# Changing a minibinder against acylphosphatase

The target is an acylphosphatase from Lactobacillaceae: MLNYLILVSGRVQGVGFRYFTWQLAKDAGLMGTVRNLDDGRVEIVAQGPAKALRQFLFSIKAGPSPYAKVTKVQVKEQNLADFSSFEITN

The starting binder is a 93-residue minibinder: NKNKDADDNENEPVIYEFDKDDPKINPVLMLVIMLADSEDPEAKKLVRRQKRLQRRLQRAKDDKKKRKKIKKKQIKVGKKLQRAKERLEAAAQ

A model of the two together, with the target as the first chain:
Amino acid sequence: MLNYLILVSGRVQGVGFRYFTWQLAKDAGLMGTVRNLDDGRVEIVAQGPAKALRQFLFSIKAGPSPYAKVTKVQVKEQNLADFSSFEITN
Amino acid sequence: NKNKDADDNENEPVIYEFDKDDPKINPVLMLVIMLADSEDPEAKKLVRRQKRLQRRLQRAKDDKKKRKKIKKKQIKVGKKLQRAKERLEAAAQ
């Protein structure tokens, strides 16, 4: 079990990216949150098995559609937290 | 060189940076994430070494020469991680 803080840069707000992230995380059985930041990035906290997190990160880096352009992804390992779901928290 | 490992702080958070313009390092960082919770002793050792190298990279900041040297070491460790991953996948069949 791992916890990653993930900061996604690029054209990632207002393009359905948070919904894509939420659906992807639920399908992968990951816990955590996704929200827009004031600086234009998207913040994701994702908790789960390393294999599921790798596949999740691969998909995040690729982006959901031609309208979303991911240019950089920063991943910071964090301590495990108590989550019961994966939520969009804005 | 040996002092760099002695100066490592395991409490310092590891930050993996996947930049679209760094194609050689991105696969190495993905391997670290994939194998981060492996129970295999060799994989655990290689993940720890890669995490130490990543923290050294963070401390090198904008020093291009130091960053280049560290990334070369990361690639070497990454090749060992790739072989460990393949061994573990073969054993799981």

The target's site comprises helical residues Ala50, Arg54, Leu57, Phe58 and Lys61, strand residues Tyr4 and Thr71 through Lys76, and loop residue Val70. The binder's first strand pairs with target Val73 and Val75, while its second helix faces Arg54 and Leu57.

All structures and outcomes here are computed, not measured. Each step changes binder residues in the template, the best design so far.

## Step 1

Does F18L + M30Y + I33Y make this binder stickier to the target?

Result: No, it is predicted to be far less sticky. In the template, Phe18 touches target Lys61, Val73 and Val75, while Met30 and Ile33 meet Arg54 and Leu57. The variant has no reliable pose. Losing one ring and adding others may spoil the fit, but no single change can be blamed.

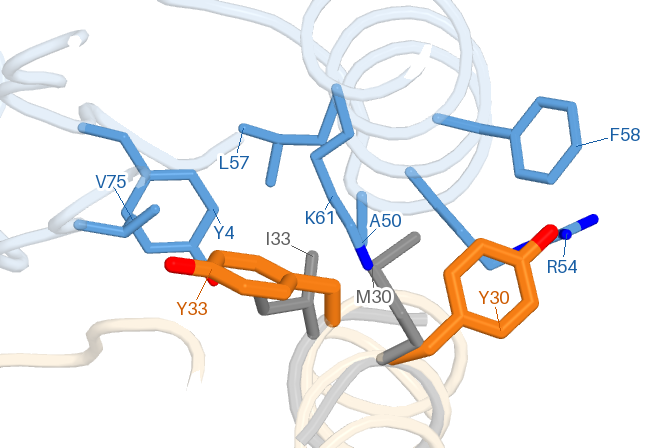
I33Y and M30Y, overlaid on the template's pose near target Tyr4, Arg54 and Leu57, with old side chains gray, new ones orange and target residues blue. Throughout, dashed lines are the polar contacts of just the one model drawn; only those that persist from model to model count as bonds in the text.

## Step 2

Would P13R + D19L + M34E make the binder better?

Result: Probably not; it looks worse. Pro13 rests against target Lys76, Asp19 grazes Thr71 and Lys72, and Met34 lies against Arg54. Arginine might repel Lys76, but the variant's placement is uncertain and the cause stays open.

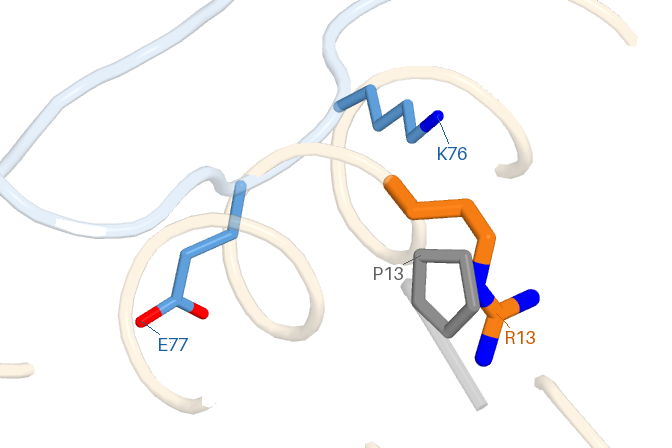
P13R, overlaid on the template's pose near target Lys76 and Glu77.

## Step 3

Could you tell me whether M30R improves affinity for the target?

Result: No, predicted affinity drops sharply. Helical Met30 contacts target Arg54 and Leu57, whereas the arginine variant finds no dependable placement. A positive charge probably suits neither the greasy leucine nor the like-charged Arg54.

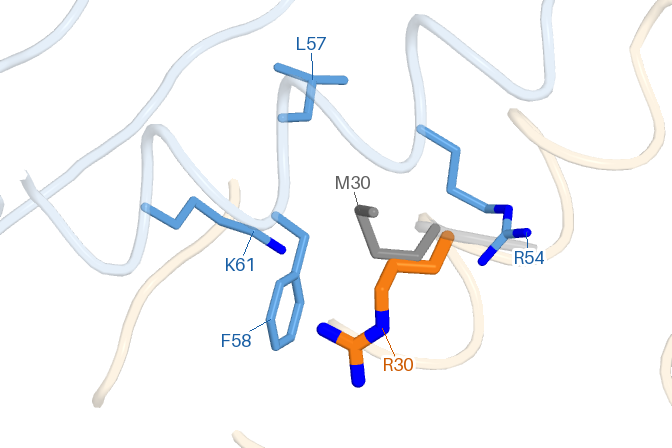
M30R beside target Arg54, Leu57, Phe58 and Lys61.

## Step 4

Would K72A likely compromise the binder's hold?

Result: Unlikely; the predicted hold stays about the same. This is the binder's own Lys72, in its fourth helix. Neither it nor the alanine keeps steady contact with the target, which probably explains the indifference.

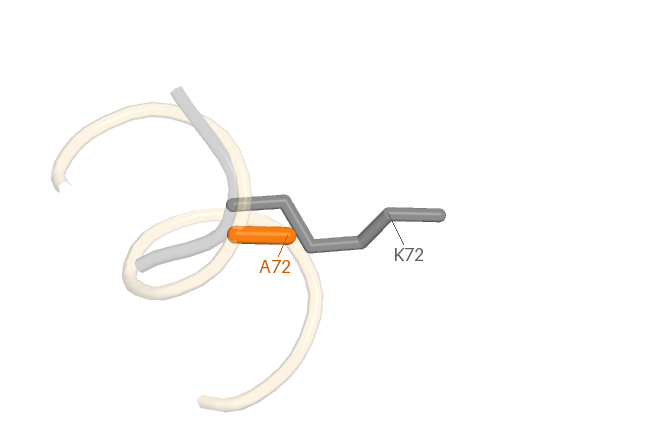
K72A, with no target residue near enough to draw.

## Step 5

What is the verdict on M30V + I33D + D37L: tighter, looser or the same binding?

Result: Much looser, by prediction. Met30 and Ile33 normally cover target Leu57, and loop residue Asp37 skims Met1, Pro49 and Ala50. The variant cannot be placed with confidence. Shortening one hydrophobic side chain and charging another plausibly disrupts this patch.

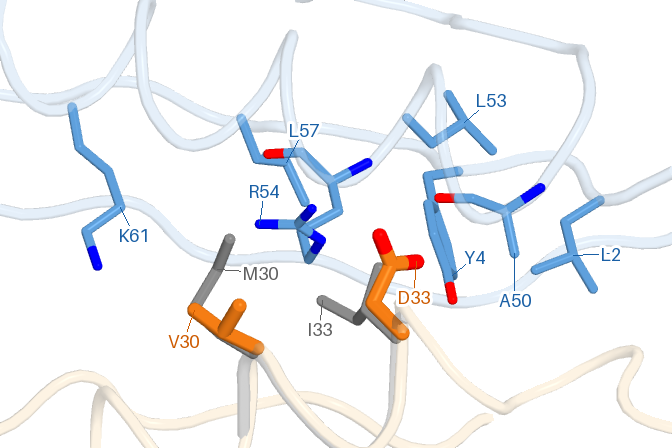
I33D and M30V, overlaid on the template's pose near target Tyr4, Arg54 and Leu57.

## Step 6

Does E17A make this binder stickier?

Result: No, less sticky in the model. Glu17, on the binder's strand, lies against target Lys72 and forms a salt bridge with it. With alanine the pose is uncertain. The cost could come from lost charge, lost packing or alanine's modest liking for strands.

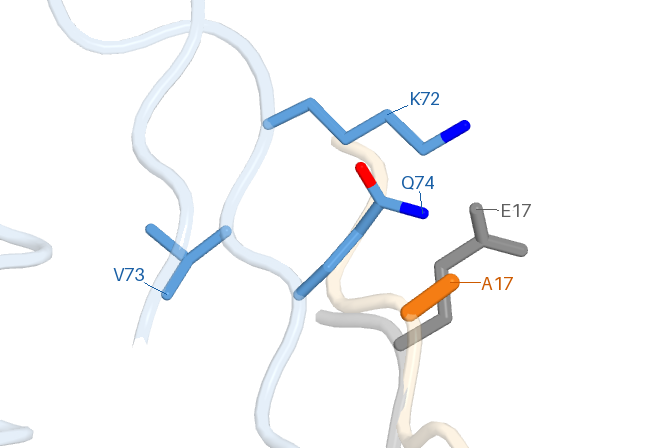
E17A beside target Lys72, Val73 and Gln74.

## Step 7

Would F18W + A36F + D37I make the binder better?

Result: Probably not; it looks far worse. Phe18 nestles against target Lys61, Val73 and Val75, while Ala36 only brushes Leu2 and Tyr4, and Asp37 is similarly peripheral. No convincing pose emerges. The larger rings may crowd the interface, though neither is tested alone.

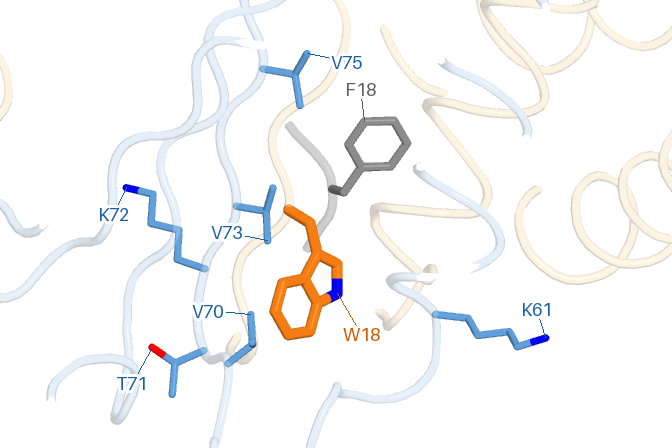
F18W beside target Lys61, Val73 and Val75.

## Step 8

Can you say whether I33M improves affinity?

Result: No, predicted affinity is about steady. Methionine keeps isoleucine's contacts with target Tyr4 and Leu57 and trades Arg54 for Val75. Elsewhere, binder Phe18 gains Leu57 but loses Val73, Tyr16 stops packing against Val75, and Lys51 loses its salt bridge to target Glu77. A flexible hydrophobic replacement seems tolerable, but the template keeps Ile33.

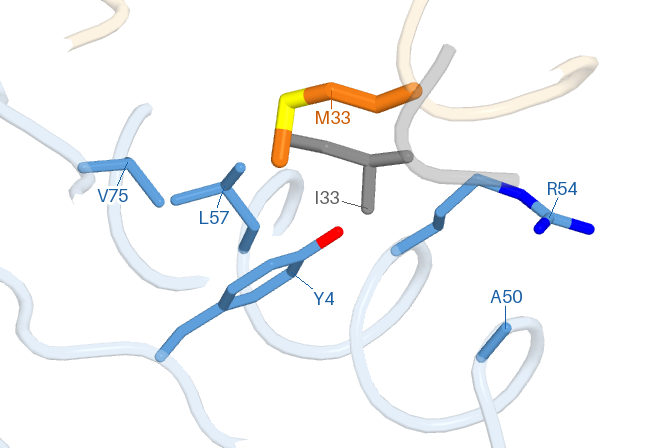
I33M among target Tyr4, Arg54, Leu57 and Val75.

## Step 9

Would K20I + I33Y + D37K likely compromise the hold?

Result: Yes, the predicted hold is badly compromised. Lys20 leans on target Thr71, Ile33 meets Tyr4, Arg54 and Leu57, and Asp37 hardly engages. The variant's position is unresolved. I33Y also appears in step 1, making its bulk a suspect, but it is never isolated.

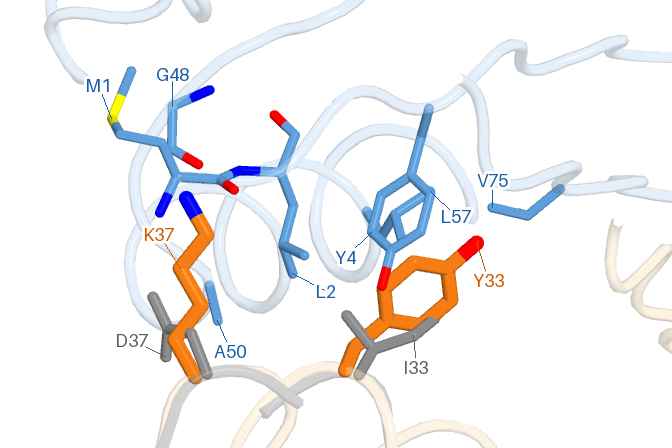
I33Y and D37K, overlaid on the template's pose near target Tyr4, Ala50 and Leu57.

## Step 10

Is binding with Y16S tighter, looser or the same?

Result: Far looser, as computed. Tyr16 packs against target Val75 and shares a backbone hydrogen bond with it. Serine could make that bond too, yet gives no trustworthy pose. The ring's packing or its preference for strands therefore probably matters.

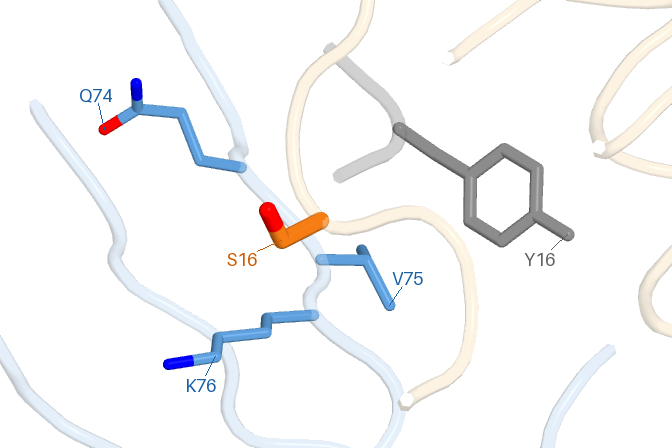
Y16S, overlaid on the template's pose near target Gln74, Val75 and Lys76.

## Step 11

Does E17G make this binder stickier?

Result: No, it is predicted to be much less sticky, with no settled pose. Like alanine, glycine gives up the packing and salt bridge with target Lys72. It also frees the backbone, which may destabilize the pairing strand and explain the larger loss.

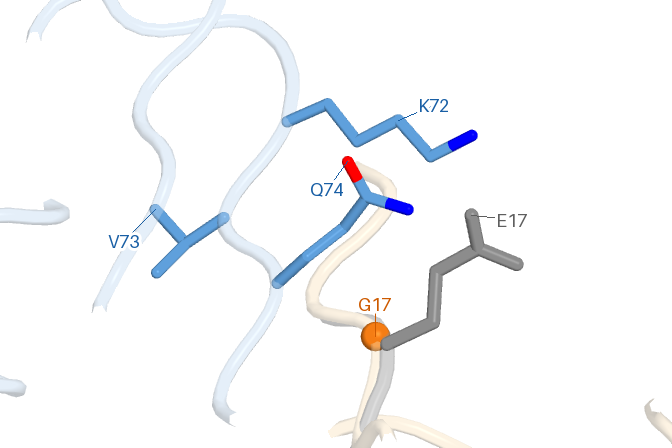
E17G beside target Lys72, Val73 and Gln74.

## Step 12

Would F18W + D19G + D37N make the binder better?

Result: Probably not; it looks much worse, and its placement is unreliable. Of these residues, only Phe18 engages the target closely, at Lys61, Val73 and Val75. Tryptophan may again be too large, but glycine at 19 could also loosen the strand.

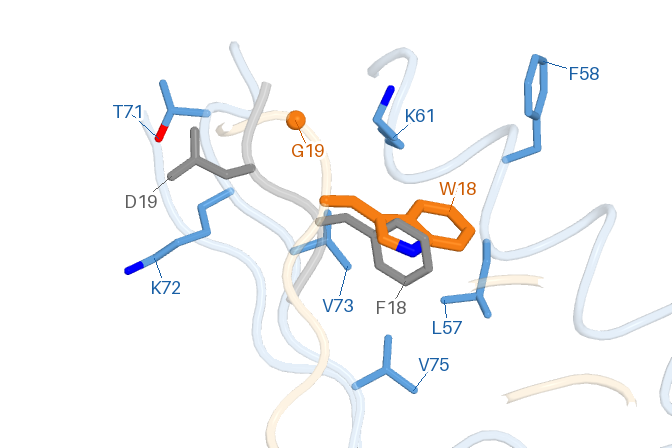
F18W and D19G near target Lys61, Thr71, Lys72, Val73 and Val75.

## Step 13

Would you tell me whether F18R improves affinity?

Result: No, predicted affinity falls steeply. Arginine replaces the ring lying against target Val73 and Val75, and no clear pose remains. Its charge is probably unwelcome between those valines and Lys61. This change alone shows how sensitive position 18 is.

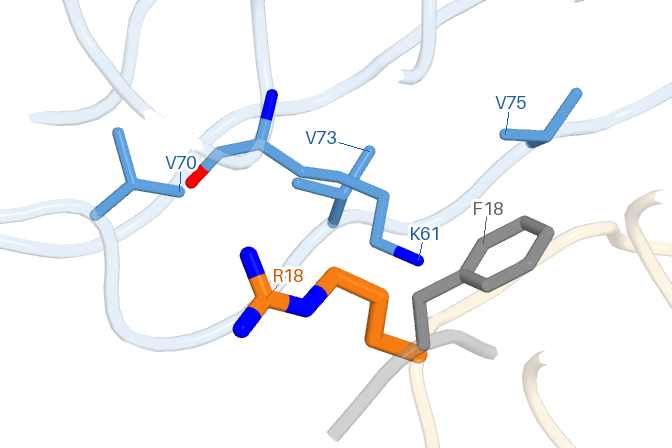
F18R, overlaid on the template's pose near target Lys61, Val73 and Val75.

## Step 14

Would K20S likely compromise the hold?

Result: Unlikely; the modelled hold is about the same. In the loop after the strand, serine still touches target Thr71, as lysine does. It adds backbone pairing and a side-chain hydrogen bond to that residue's backbone. These bonds bring no evident benefit, so Lys20 stays.

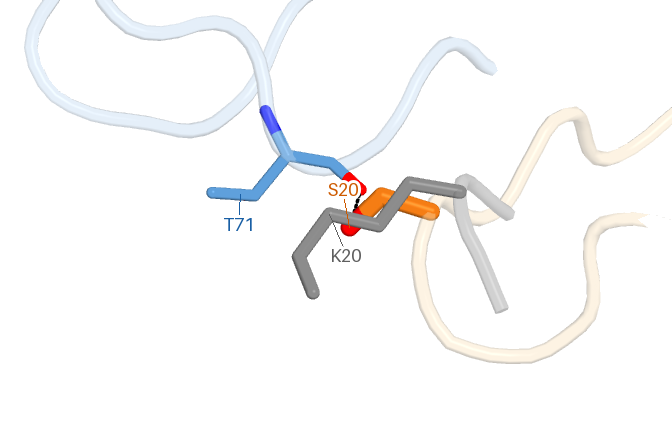
K20S beside target Thr71.

## Step 15

What is the verdict on K20V + P27A + K51R: tighter, looser or the same?

Result: Much tighter, by prediction, and this becomes the template. Val20 keeps the packing against target Thr71 and adds a backbone hydrogen bond. Position 27 makes no steady contact before or after, and Arg51 lacks Lys51's salt bridge to target Glu77. Binder Phe18 gains Leu57, Met30 shifts from Arg54 to Lys61, and Ile33 leaves Leu57.

Valine may favor an extended backbone, and replacing proline may steady the second helix. No change can be credited alone, and step 14 suggests that the new hydrogen bond is insufficient by itself.

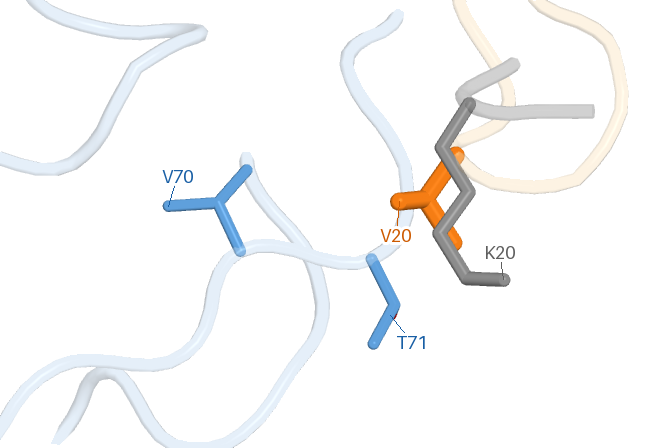
K20V beside target Val70 and Thr71.

## Step 16

Does E17K + V20A + I33K make this binder stickier?

Result: No, far less sticky in the model. In the new template, Glu17 meets target Lys72 and Gln74, Val20 pairs with Thr71, and Ile33 touches Arg54. The variant has no credible pose. The added lysines may be repelled by Lys72 and Arg54, and alanine may pack less well.

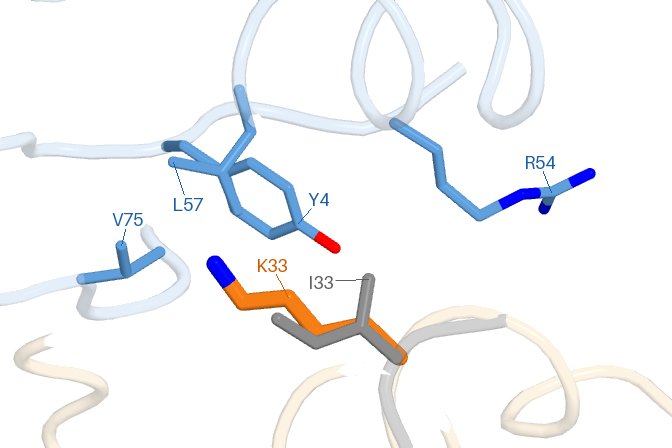
I33K, overlaid on the template's pose near target Tyr4, Arg54, Leu57 and Val75.

## Step 17

Would E17V make the binder better?

Result: Probably, yes; it looks better and becomes the template. Valine keeps glutamate's packing against target Lys72 and Gln74 without the salt bridge, so that bridge is dispensable here. Valine's branched side chain favors strands and offers more surface than alanine or glycine. That may explain why those fare worse, although they are tested on the earlier template.

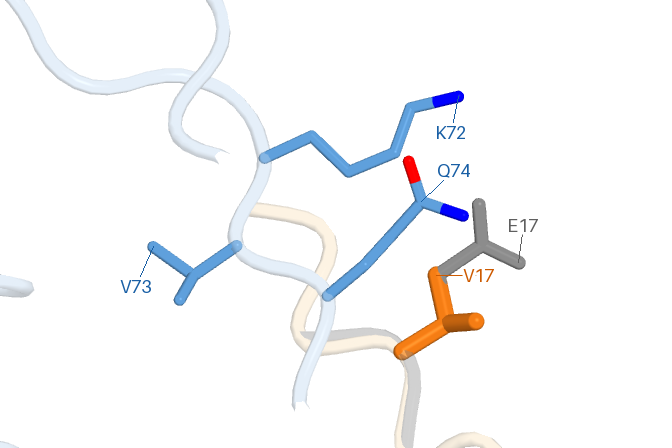
E17V beside target Lys72, Val73 and Gln74.

## What this target wants

The best design carries E17V + K20V + P27A + K51R. It is predicted to bind far better than the start, with a confidently modelled interface.

Its sequence is: NKNKDADDNENEPVIYVFDVDDPKINAVLMLVIMLADSEDPEAKKLVRRQRRLQRRLQRAKDDKKKRKKIKKKQIKVGKKLQRAKERLEAAAQ

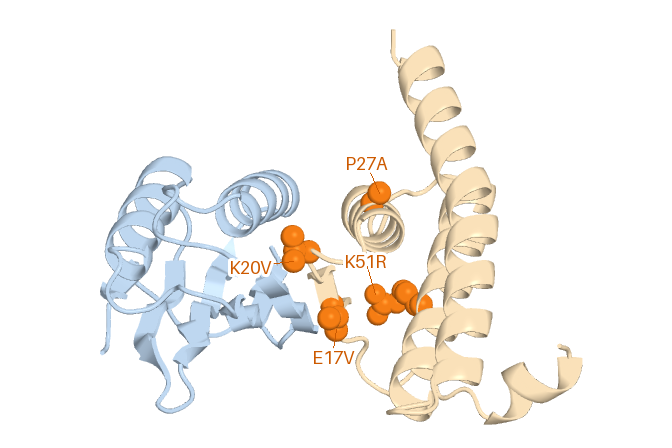
The final complex, with the target pale blue, the binder pale orange and side chains that differ from the start as orange spheres.

The predictions favor a binder strand paired along the target's strand, with backbone bonds from Tyr16 to Val75, Phe18 to Val73 and Val20 to Thr71. They favor aromatic rings at 16 and 18, with Phe18 also reaching target Leu57 and Lys61, and a strand-forming side chain that packs well, such as valine, at 17. Val20 belongs to the best design, but its benefit is inseparable from Ala27 and Arg51. Binder Pro13 and Ile15 rest against target Lys76.

On the binder's helix, the predictions favor hydrophobic side chains: Met30 against target Leu57, Phe58 and Lys61, and Met34 against Arg54. Isoleucine and methionine perform alike at 33, which is not among the final design's main contacts.

They disfavor arginine at 18 or 30, serine at 16, and alanine or glycine at 17. Tryptophan at 18 and tyrosine or charged residues at 33 also look risky, though these are seen only in combinations.